Designing a nanobody against an anti-sigma factor antagonist

The surface this nanobody covers is a helical patch on an anti-sigma factor antagonist from Micromonospora. Several alanines lie there alongside a valine, an isoleucine and a tyrosine, mixed with acidic aspartates and glutamates.

Target sequence: MKVARHAGDDGVVRLALAGELEMATVETLYDTVAEAIAAGRPGRLVIDLAGVTFCDSTGIGALLDARAAANSSGVAFQATNPRGVTRRTMQITGVFEVLTGATAA

Starting nanobody: QVQLVESGGGSVQAGGSLRLSCAASGRSILFLNMAWFRQAPGKERENVAVITAVENNTYYAESVKGRFTISRDNAKNTVYLQMNSLKPEDTAVYYCAAAPPRSSIVTLPSAYDYWGQGTQVTVSS

This is the structural model for those sequences.
């Protein structure tokens, strides 16, 4: 899994994920999120899932962990562009709205 | 690569208090399970306390419940163990340990990838 990081002037950090989000790859997401929060604490963190080709329950858990960590650090969280099986998995497990909607904090 | 450095150990009379610190470098502890273990002479290393990544769920060995408190400060990248009402049987080398979250039993030493060198705590009668 690869991550492309883009920091905007508006206090938004975008992390574009590409590849598979599963047990062998979730540490890359964890490290990238921790760095984004530490590097000036953005107002919002956006995880772009358009390039994610596979996501299992471990991957979903990592996204929820990233959301919880962002919220506890005062950083708003949003996942965007889940597609195909990833989107359907999020919908079936009931986390689609939690991960893709605007967060209160 | 995570490096862990313990401090705050020392000698204290029974009934006293000590606060141990574990400073982490190399990675943020935000997504790490953090734990304290201890090893007394002639005994196996045992879990003292765990604080989980992200949600900060805590677990304590029965022998220390109500006396010891684990906490973390993510901004300082540091984990603490507040030890109150110390007893001579608490005498040991105390180790800080860290691991990414996974489906391991978090009270086992094998669940942890990174270890500090330890700090001695001695409690005299």
């Amino acid at each position: 899994m690869k991550v492309a990081r883009h920091a905007g002037d508006d206090g938004v950090v975008r992390l574009a994920l590409a590849g598979e989000l599963e047990m062998a790859t979730v540490e890359t997401l964890y490290d990238t999120v921790a760095e984004a929060i530490a590097a000036g604490r953005p107002g919002r963190l956006v995880i772009d899932l358009a390039g994610v080709t596979f996501c299992d329950s471990t991957g979903i858990g990592a996204l929820l962990d990233a959301r919880a960590a962002a919220n506890s650090s005062g950083v708003a969280f949003q996942a965007t562009n889940p597609r195909g099986v990833t989107r359907r998995t999020m919908q079936i497990t009931g986390v689609f709205e939690v991960l893709t909607g605007a967060t209160a904090a | 690569q995570v490096q862990l450095v313990e401090s705050g150990g020392g000698s204290v009379q029974a009934g006293g208090s000590l606060r141990l610190s574990c400073a982490a470098s190399g990675r943020s502890i935000l997504f790490l399970n953090m734990a304290w273990f201890r090893q007394a002479p002639g005994k196996e290393r045992e879990n003292v306390a765990v604080i989980t990544a992200v949600e900060n769920n805590t677990y304590y060995a029965e022998s220390v419940k109500g006396r010891f408190t684990i906490s973390r400060d993510n901004a300082k990248n540091t984990v603490y163990l507040q030890m109150n009402s110390l007893k001579p049987e608490d005498t040991a080398v105390y180790y800080c340990a860290a691991a990414p979250p996974r489906s391991s039993i978090v009270t086992l030493p094998s669940a942890y990838d990174y270890w500090g060198q330890g700090t001695q705590v001695t409690v005299s009668s």

Every structure and outcome here is computed, and none is measured. Residues are numbered sequentially along each chain, not by an antibody scheme. All changes are to the binder, in its CDR1, CDR2 and CDR3 loops, and each trial is compared with the running best, initially the starting nanobody.

What does leucine in place of Val54 do in CDR2?

Prediction: Affinity falls, and the change is dropped. Valine rests against target Ala68, while the variant cannot be placed reliably on the target. The longer side chain may fit poorly in this version of the binder.

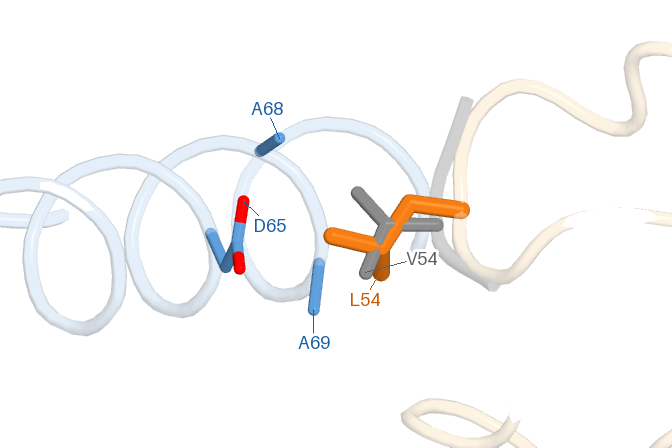
Leucine in place of Val54 near target Asp65, Ala68 and Ala69, with the old side chain gray, the new one orange and target residues blue. Each close-up shows one of several predicted models, with close polar atoms joined by dashes; the text follows the consensus of the predictions, so the two can differ.

How about tyrosine in place of Phe31, in CDR1?

Prediction: The effect is negative, so phenylalanine stays. Its ring lies among target Tyr30, Val33, Ala34, Asp65, Ala66 and Ala69. With tyrosine the binding geometry is uncertain, perhaps because a hydroxyl is costly to bury in such a largely nonpolar site.

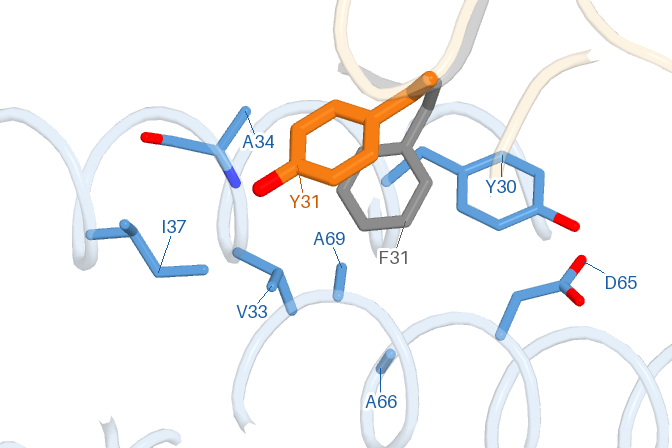
Tyrosine in place of Phe31, overlaid on the earlier pose, among target Tyr30, Val33, Ala34, Asp65 and Ala66.

What happens next door, with arginine in place of Leu30?

Prediction: Affinity falls. Leucine makes a nonpolar contact with target Ala69, and the arginine variant finds no dependable position. An alanine methyl probably has little to offer a charged group.

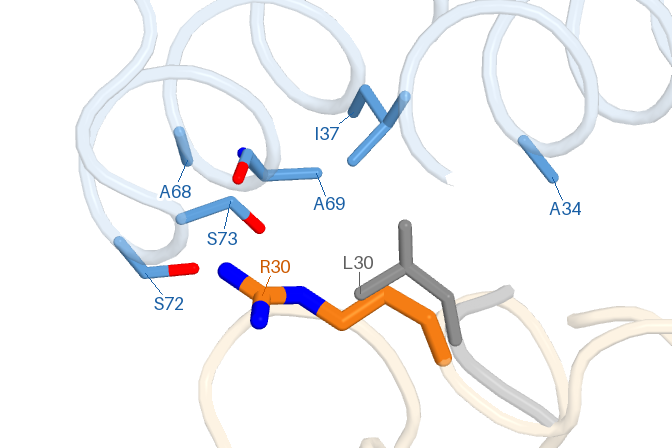
Arginine in place of Leu30, overlaid on the earlier pose, near target Ala34, Ile37 and Ala69.

And glutamate in place of Leu30?

Prediction: This effect is negative too, and the starting design remains the running best. Leucine's contact with target Ala69 gives way to an unresolved complex. Since either charge fares worse, the position seems to prefer a nonpolar side chain.

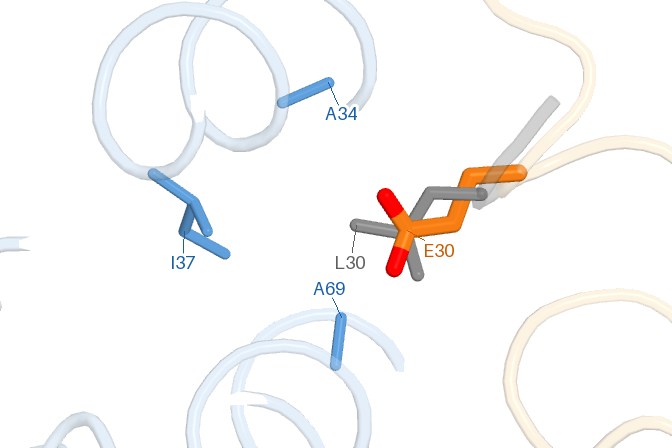
Glutamate in place of Leu30 near target Ala34, Ile37 and Ala69.

What comes of leucine in place of both Ser28 in CDR1 and Pro101 in CDR3?

Prediction: Affinity rises sharply, and the pair joins the running best. Serine only grazes target Ala34, whereas Leu28 settles against Ala34 and Glu35. Leu101 keeps proline's contact with target Tyr30 and also reaches Asp65. The larger side chains plausibly bury more surface, though this trial cannot divide the credit.

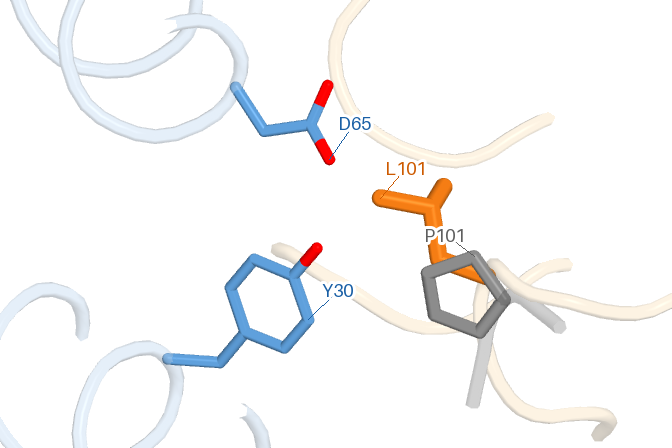
Leucine in place of Pro101 beside target Tyr30 and Asp65.

What does phenylalanine in place of Leu32 do in CDR1?

Prediction: The effect is positive, and Phe32 is carried forward. Neither side chain has a lasting contact with the target, so contacts do not explain the gain. The ring might help support the loop.

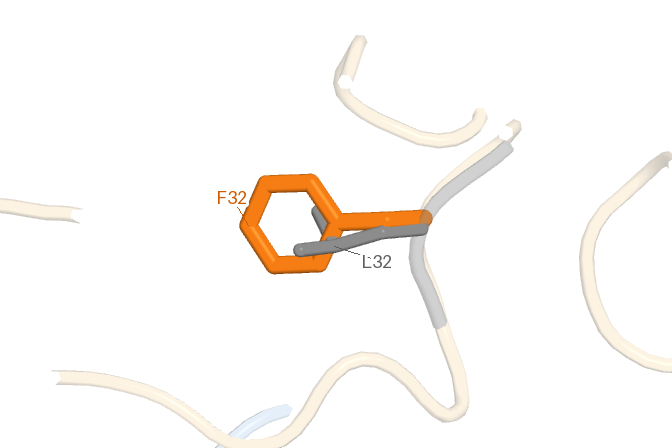
Phenylalanine in place of Leu32, with no target residue close enough to draw.

How does asparagine fare in place of both Arg27 in CDR1 and Pro100 in CDR3?

Prediction: Affinity falls steeply, and neither change is kept. In the running best, Arg27 forms salt bridges with target Glu27 and Asp31, and Pro100 brushes that same glutamate. The variant has no trustworthy placement. Neutral asparagine cannot replace the charge pairing, although losing proline's rigidity may also matter.

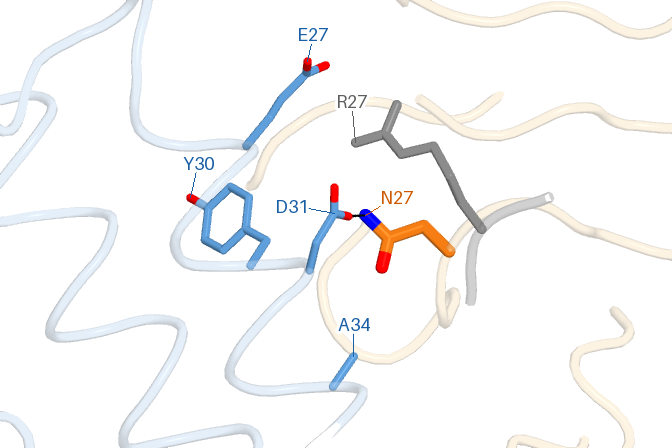
Asparagine in place of Arg27 near target Glu27, Tyr30, Asp31 and Ala34.

What about lysine in place of Arg27, with methionine in place of Leu101?

Prediction: The effect is negative, so the running best stands. Lysine still bridges to target Glu27 and Asp31, and methionine still meets target Tyr30 and Asp65. With the partners unchanged, the cause is unclear. Lysine offers fewer hydrogen bonds than arginine, and methionine is more flexible than leucine, so either could contribute.

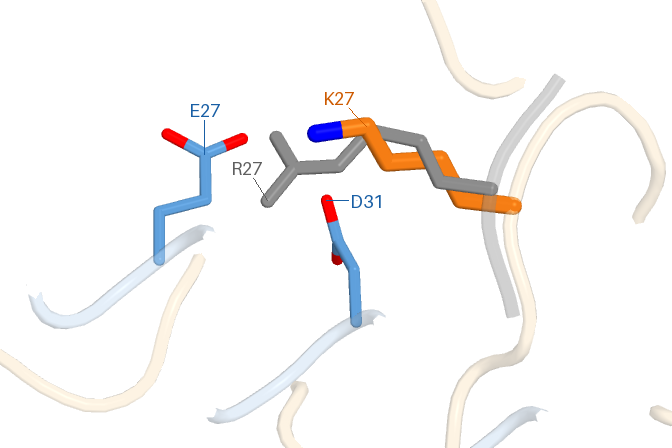
Lysine in place of Arg27 beside target Glu27 and Asp31.

What does glutamine in place of Arg27 do alone?

Prediction: There is a large fall in affinity. Glutamine can form hydrogen bonds but cannot reproduce arginine's salt bridges to target Glu27 and Asp31, and no convincing complex emerges. This isolated change suggests that the positive charge matters.

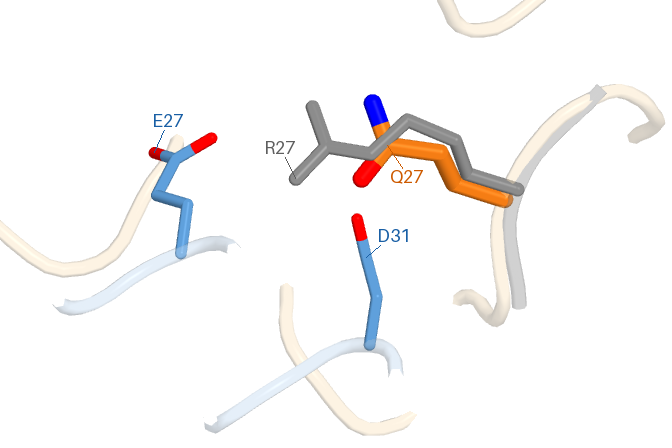
Glutamine in place of Arg27, overlaid on the earlier pose, beside target Glu27 and Asp31.

What follows from methionine in place of Phe31 and leucine in place of Pro100?

Prediction: Affinity falls, and both are set aside. Methionine retains target Tyr30, Asp65 and Ala69 but loses the ring's contacts with Val33, Ala34 and Ala66. Leu100 presses against target Glu27 and Tyr30, where proline only skims Glu27.

Neighbours shift as well: binder Leu30 trades target Ala69 for Ile37, and binder Leu101 loses target Tyr30. The new packing in CDR3 apparently fails to offset the losses.

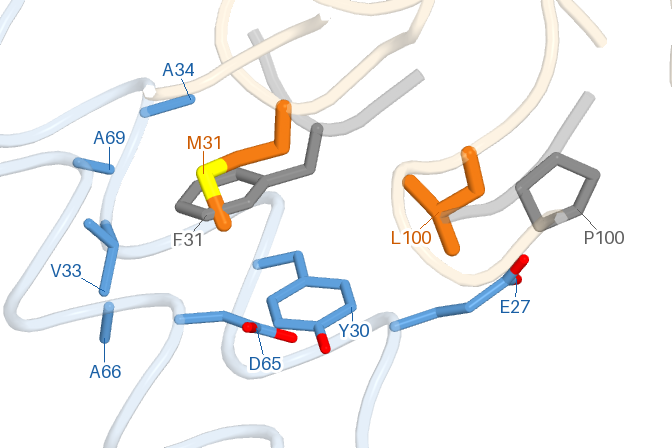
Methionine in place of Phe31 and leucine in place of Pro100, near target Glu27, Tyr30, Asp65 and Ala69.

How about leucine in place of Ala99 and proline in place of Leu101, both in CDR3?

Prediction: Affinity is about the same, and the running best is retained. Position 99 has no stable target contact either way. Proline holds on to target Tyr30 but gives up Asp65. That contact may therefore be dispensable, unless Leu99 compensates indirectly.

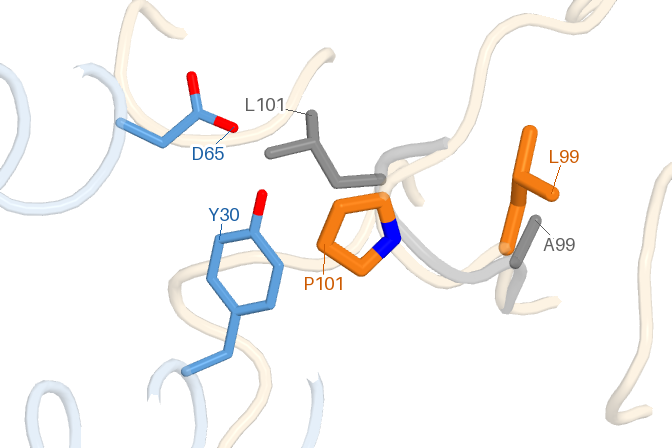
Proline in place of Leu101 and leucine in place of Ala99, with target Tyr30 and Asp65.

What happens with tyrosine in place of Phe31 and serine in place of Arg102?

Prediction: The effect is strongly negative. Phe31 is nestled between target residues including Val33 and Ala66, while Arg102 in CDR3 just reaches target Tyr30. The variant's position is too uncertain to read contacts from. The hydroxyl is again a suspect, though removing a positive charge near an acidic surface could add to the loss.

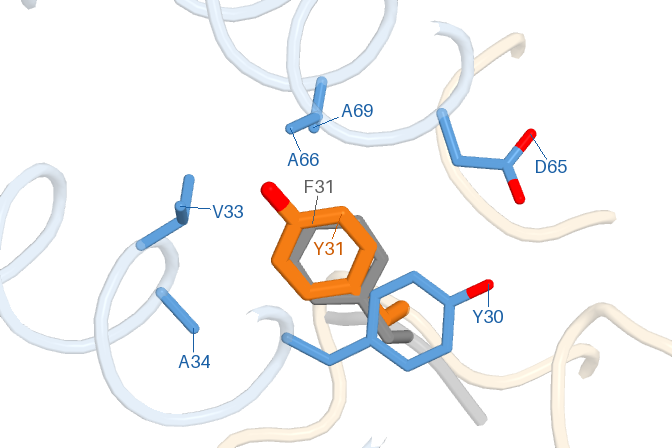
Tyrosine in place of Phe31 among target Tyr30, Val33, Ala34, Asp65, Ala66 and Ala69.

What comes of leucine in place of Val54 together with glycine in place of Ala99?

Prediction: Affinity rises, and both changes enter the running best. Valine at this stage touches target Ala68 and Ala69, while leucine lies against Asp65 and Ala69. Gly99, like alanine, has no persistent target contact.

Leu54 alone is unfavourable in the starting design, so its value may depend on context. Glycine or the changes already adopted might make room for it, or glycine might supply the gain itself.

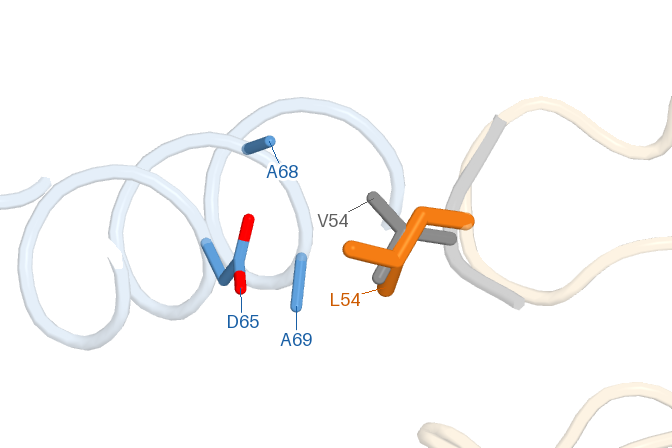
Leucine in place of Val54 near target Asp65, Ala68 and Ala69.

How does tyrosine fare in place of Arg27?

Prediction: Affinity falls sharply. Arginine's pairing with target Glu27 and Asp31 gives way to a poorly defined complex. Aromatic bulk seems to be no substitute for charge.

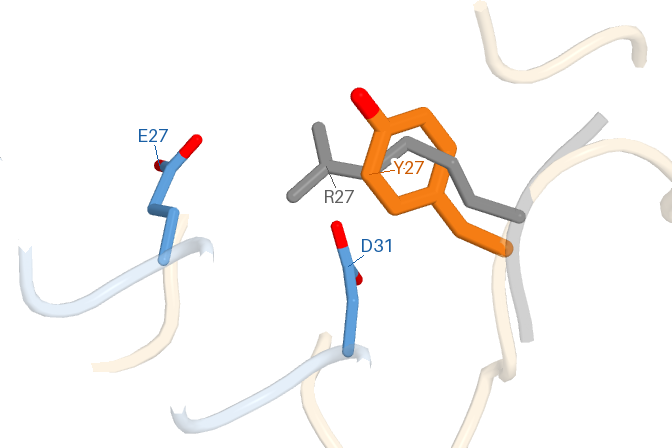
Tyrosine in place of Arg27, overlaid on the earlier pose, beside target Glu27 and Asp31.

What about asparagine in place of Leu28 and histidine in place of Leu101?

Prediction: A large negative effect follows, and both leucines stay. Asn28 keeps target Ala34 but loses Glu35, and His101 keeps target Asp65 but loses Tyr30. These more polar side chains probably pack less well, though their separate costs are unknown.

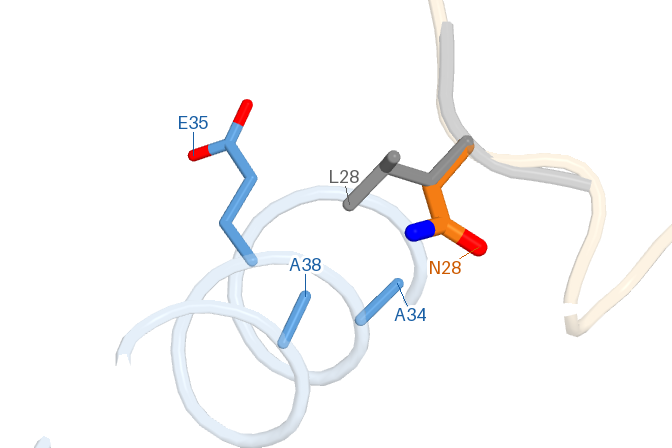
Asparagine in place of Leu28 near target Ala34, Glu35 and Ala38.

What does leucine in place of Arg27 do?

Prediction: Affinity falls by a wide margin. A hydrocarbon side chain cannot pair with target Glu27 and Asp31 as arginine does, and the binder has no clear seat. This again points to a need for positive charge.

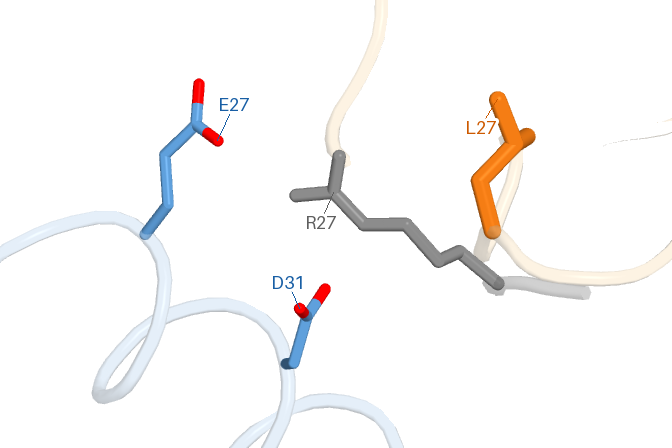
Leucine in place of Arg27, overlaid on the earlier pose, beside target Glu27 and Asp31.

What happens with lysine in place of Arg27 and glutamate in place of Leu30?

Prediction: The effect is strongly negative, and neither is adopted. Arg27 pairs with target Glu27 and Asp31, and Leu30 now covers target Ala34 and Ala69, but the variant yields no reliable arrangement. Lysine keeps the salt bridges in its other trial, while glutamate is unfavourable alone, so the acid may be the larger problem.

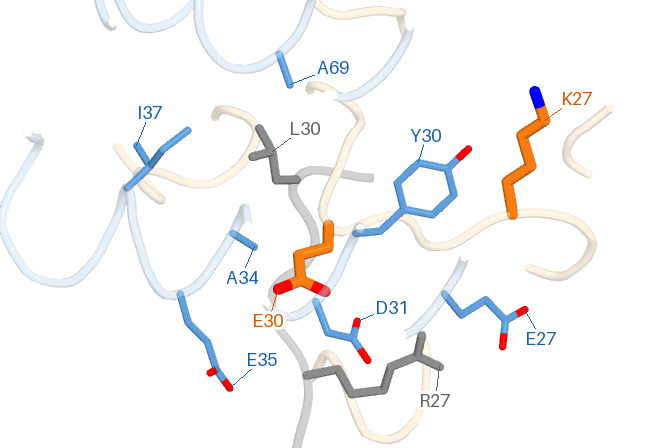
Glutamate in place of Leu30 and lysine in place of Arg27, near target Glu27, Asp31, Ala34 and Ala69.

The overall best design has leucine in place of Ser28, Val54 and Pro101, phenylalanine in place of Leu32, and glycine in place of Ala99. Its predicted affinity is far above that of the start, and its interface is modelled with confidence.

Final sequence: QVQLVESGGGSVQAGGSLRLSCAASGRLILFFNMAWFRQAPGKERENVAVITALENNTYYAESVKGRFTISRDNAKNTVYLQMNSLKPEDTAVYYCAAGPLRSSIVTLPSAYDYWGQGTQVTVSS

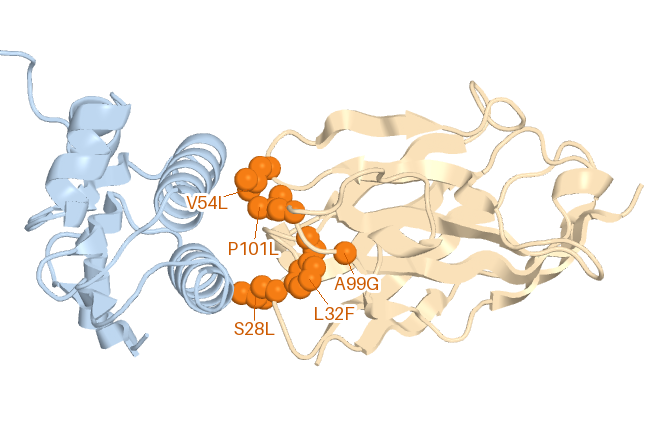
The whole final complex, with the target pale blue, the binder pale orange and side chains that differ from the start as orange spheres.

Against this target, the predictions favour a positive charge beside a broad nonpolar patch, mostly supplied by CDR1. Binder position 27 does best as arginine, facing target Glu27 and Asp31. Position 31 does best as phenylalanine, spanning target Tyr30, Val33, Ala34, Asp65, Ala66 and Ala69.

Binder leucines complete the modelled interface: Leu28 on target Ala34 and Glu35, Leu30 on Ala34 and Ala69, Leu54 on Asp65 and Ala69, and Leu101 on Tyr30 and Asp65. The case for the last two is softer, since Leu54 is favoured only in combination and proline at 101 does about as well when paired with Leu99. Phe32 helps without a steady target contact, while the contribution of Gly99 is never isolated.

The predictions argue against a neutral residue at binder position 27, a charge at 30 and tyrosine at 31. On the evidence of paired changes, they also discourage lysine at 27, methionine at 31 and polar side chains at 28 and 101.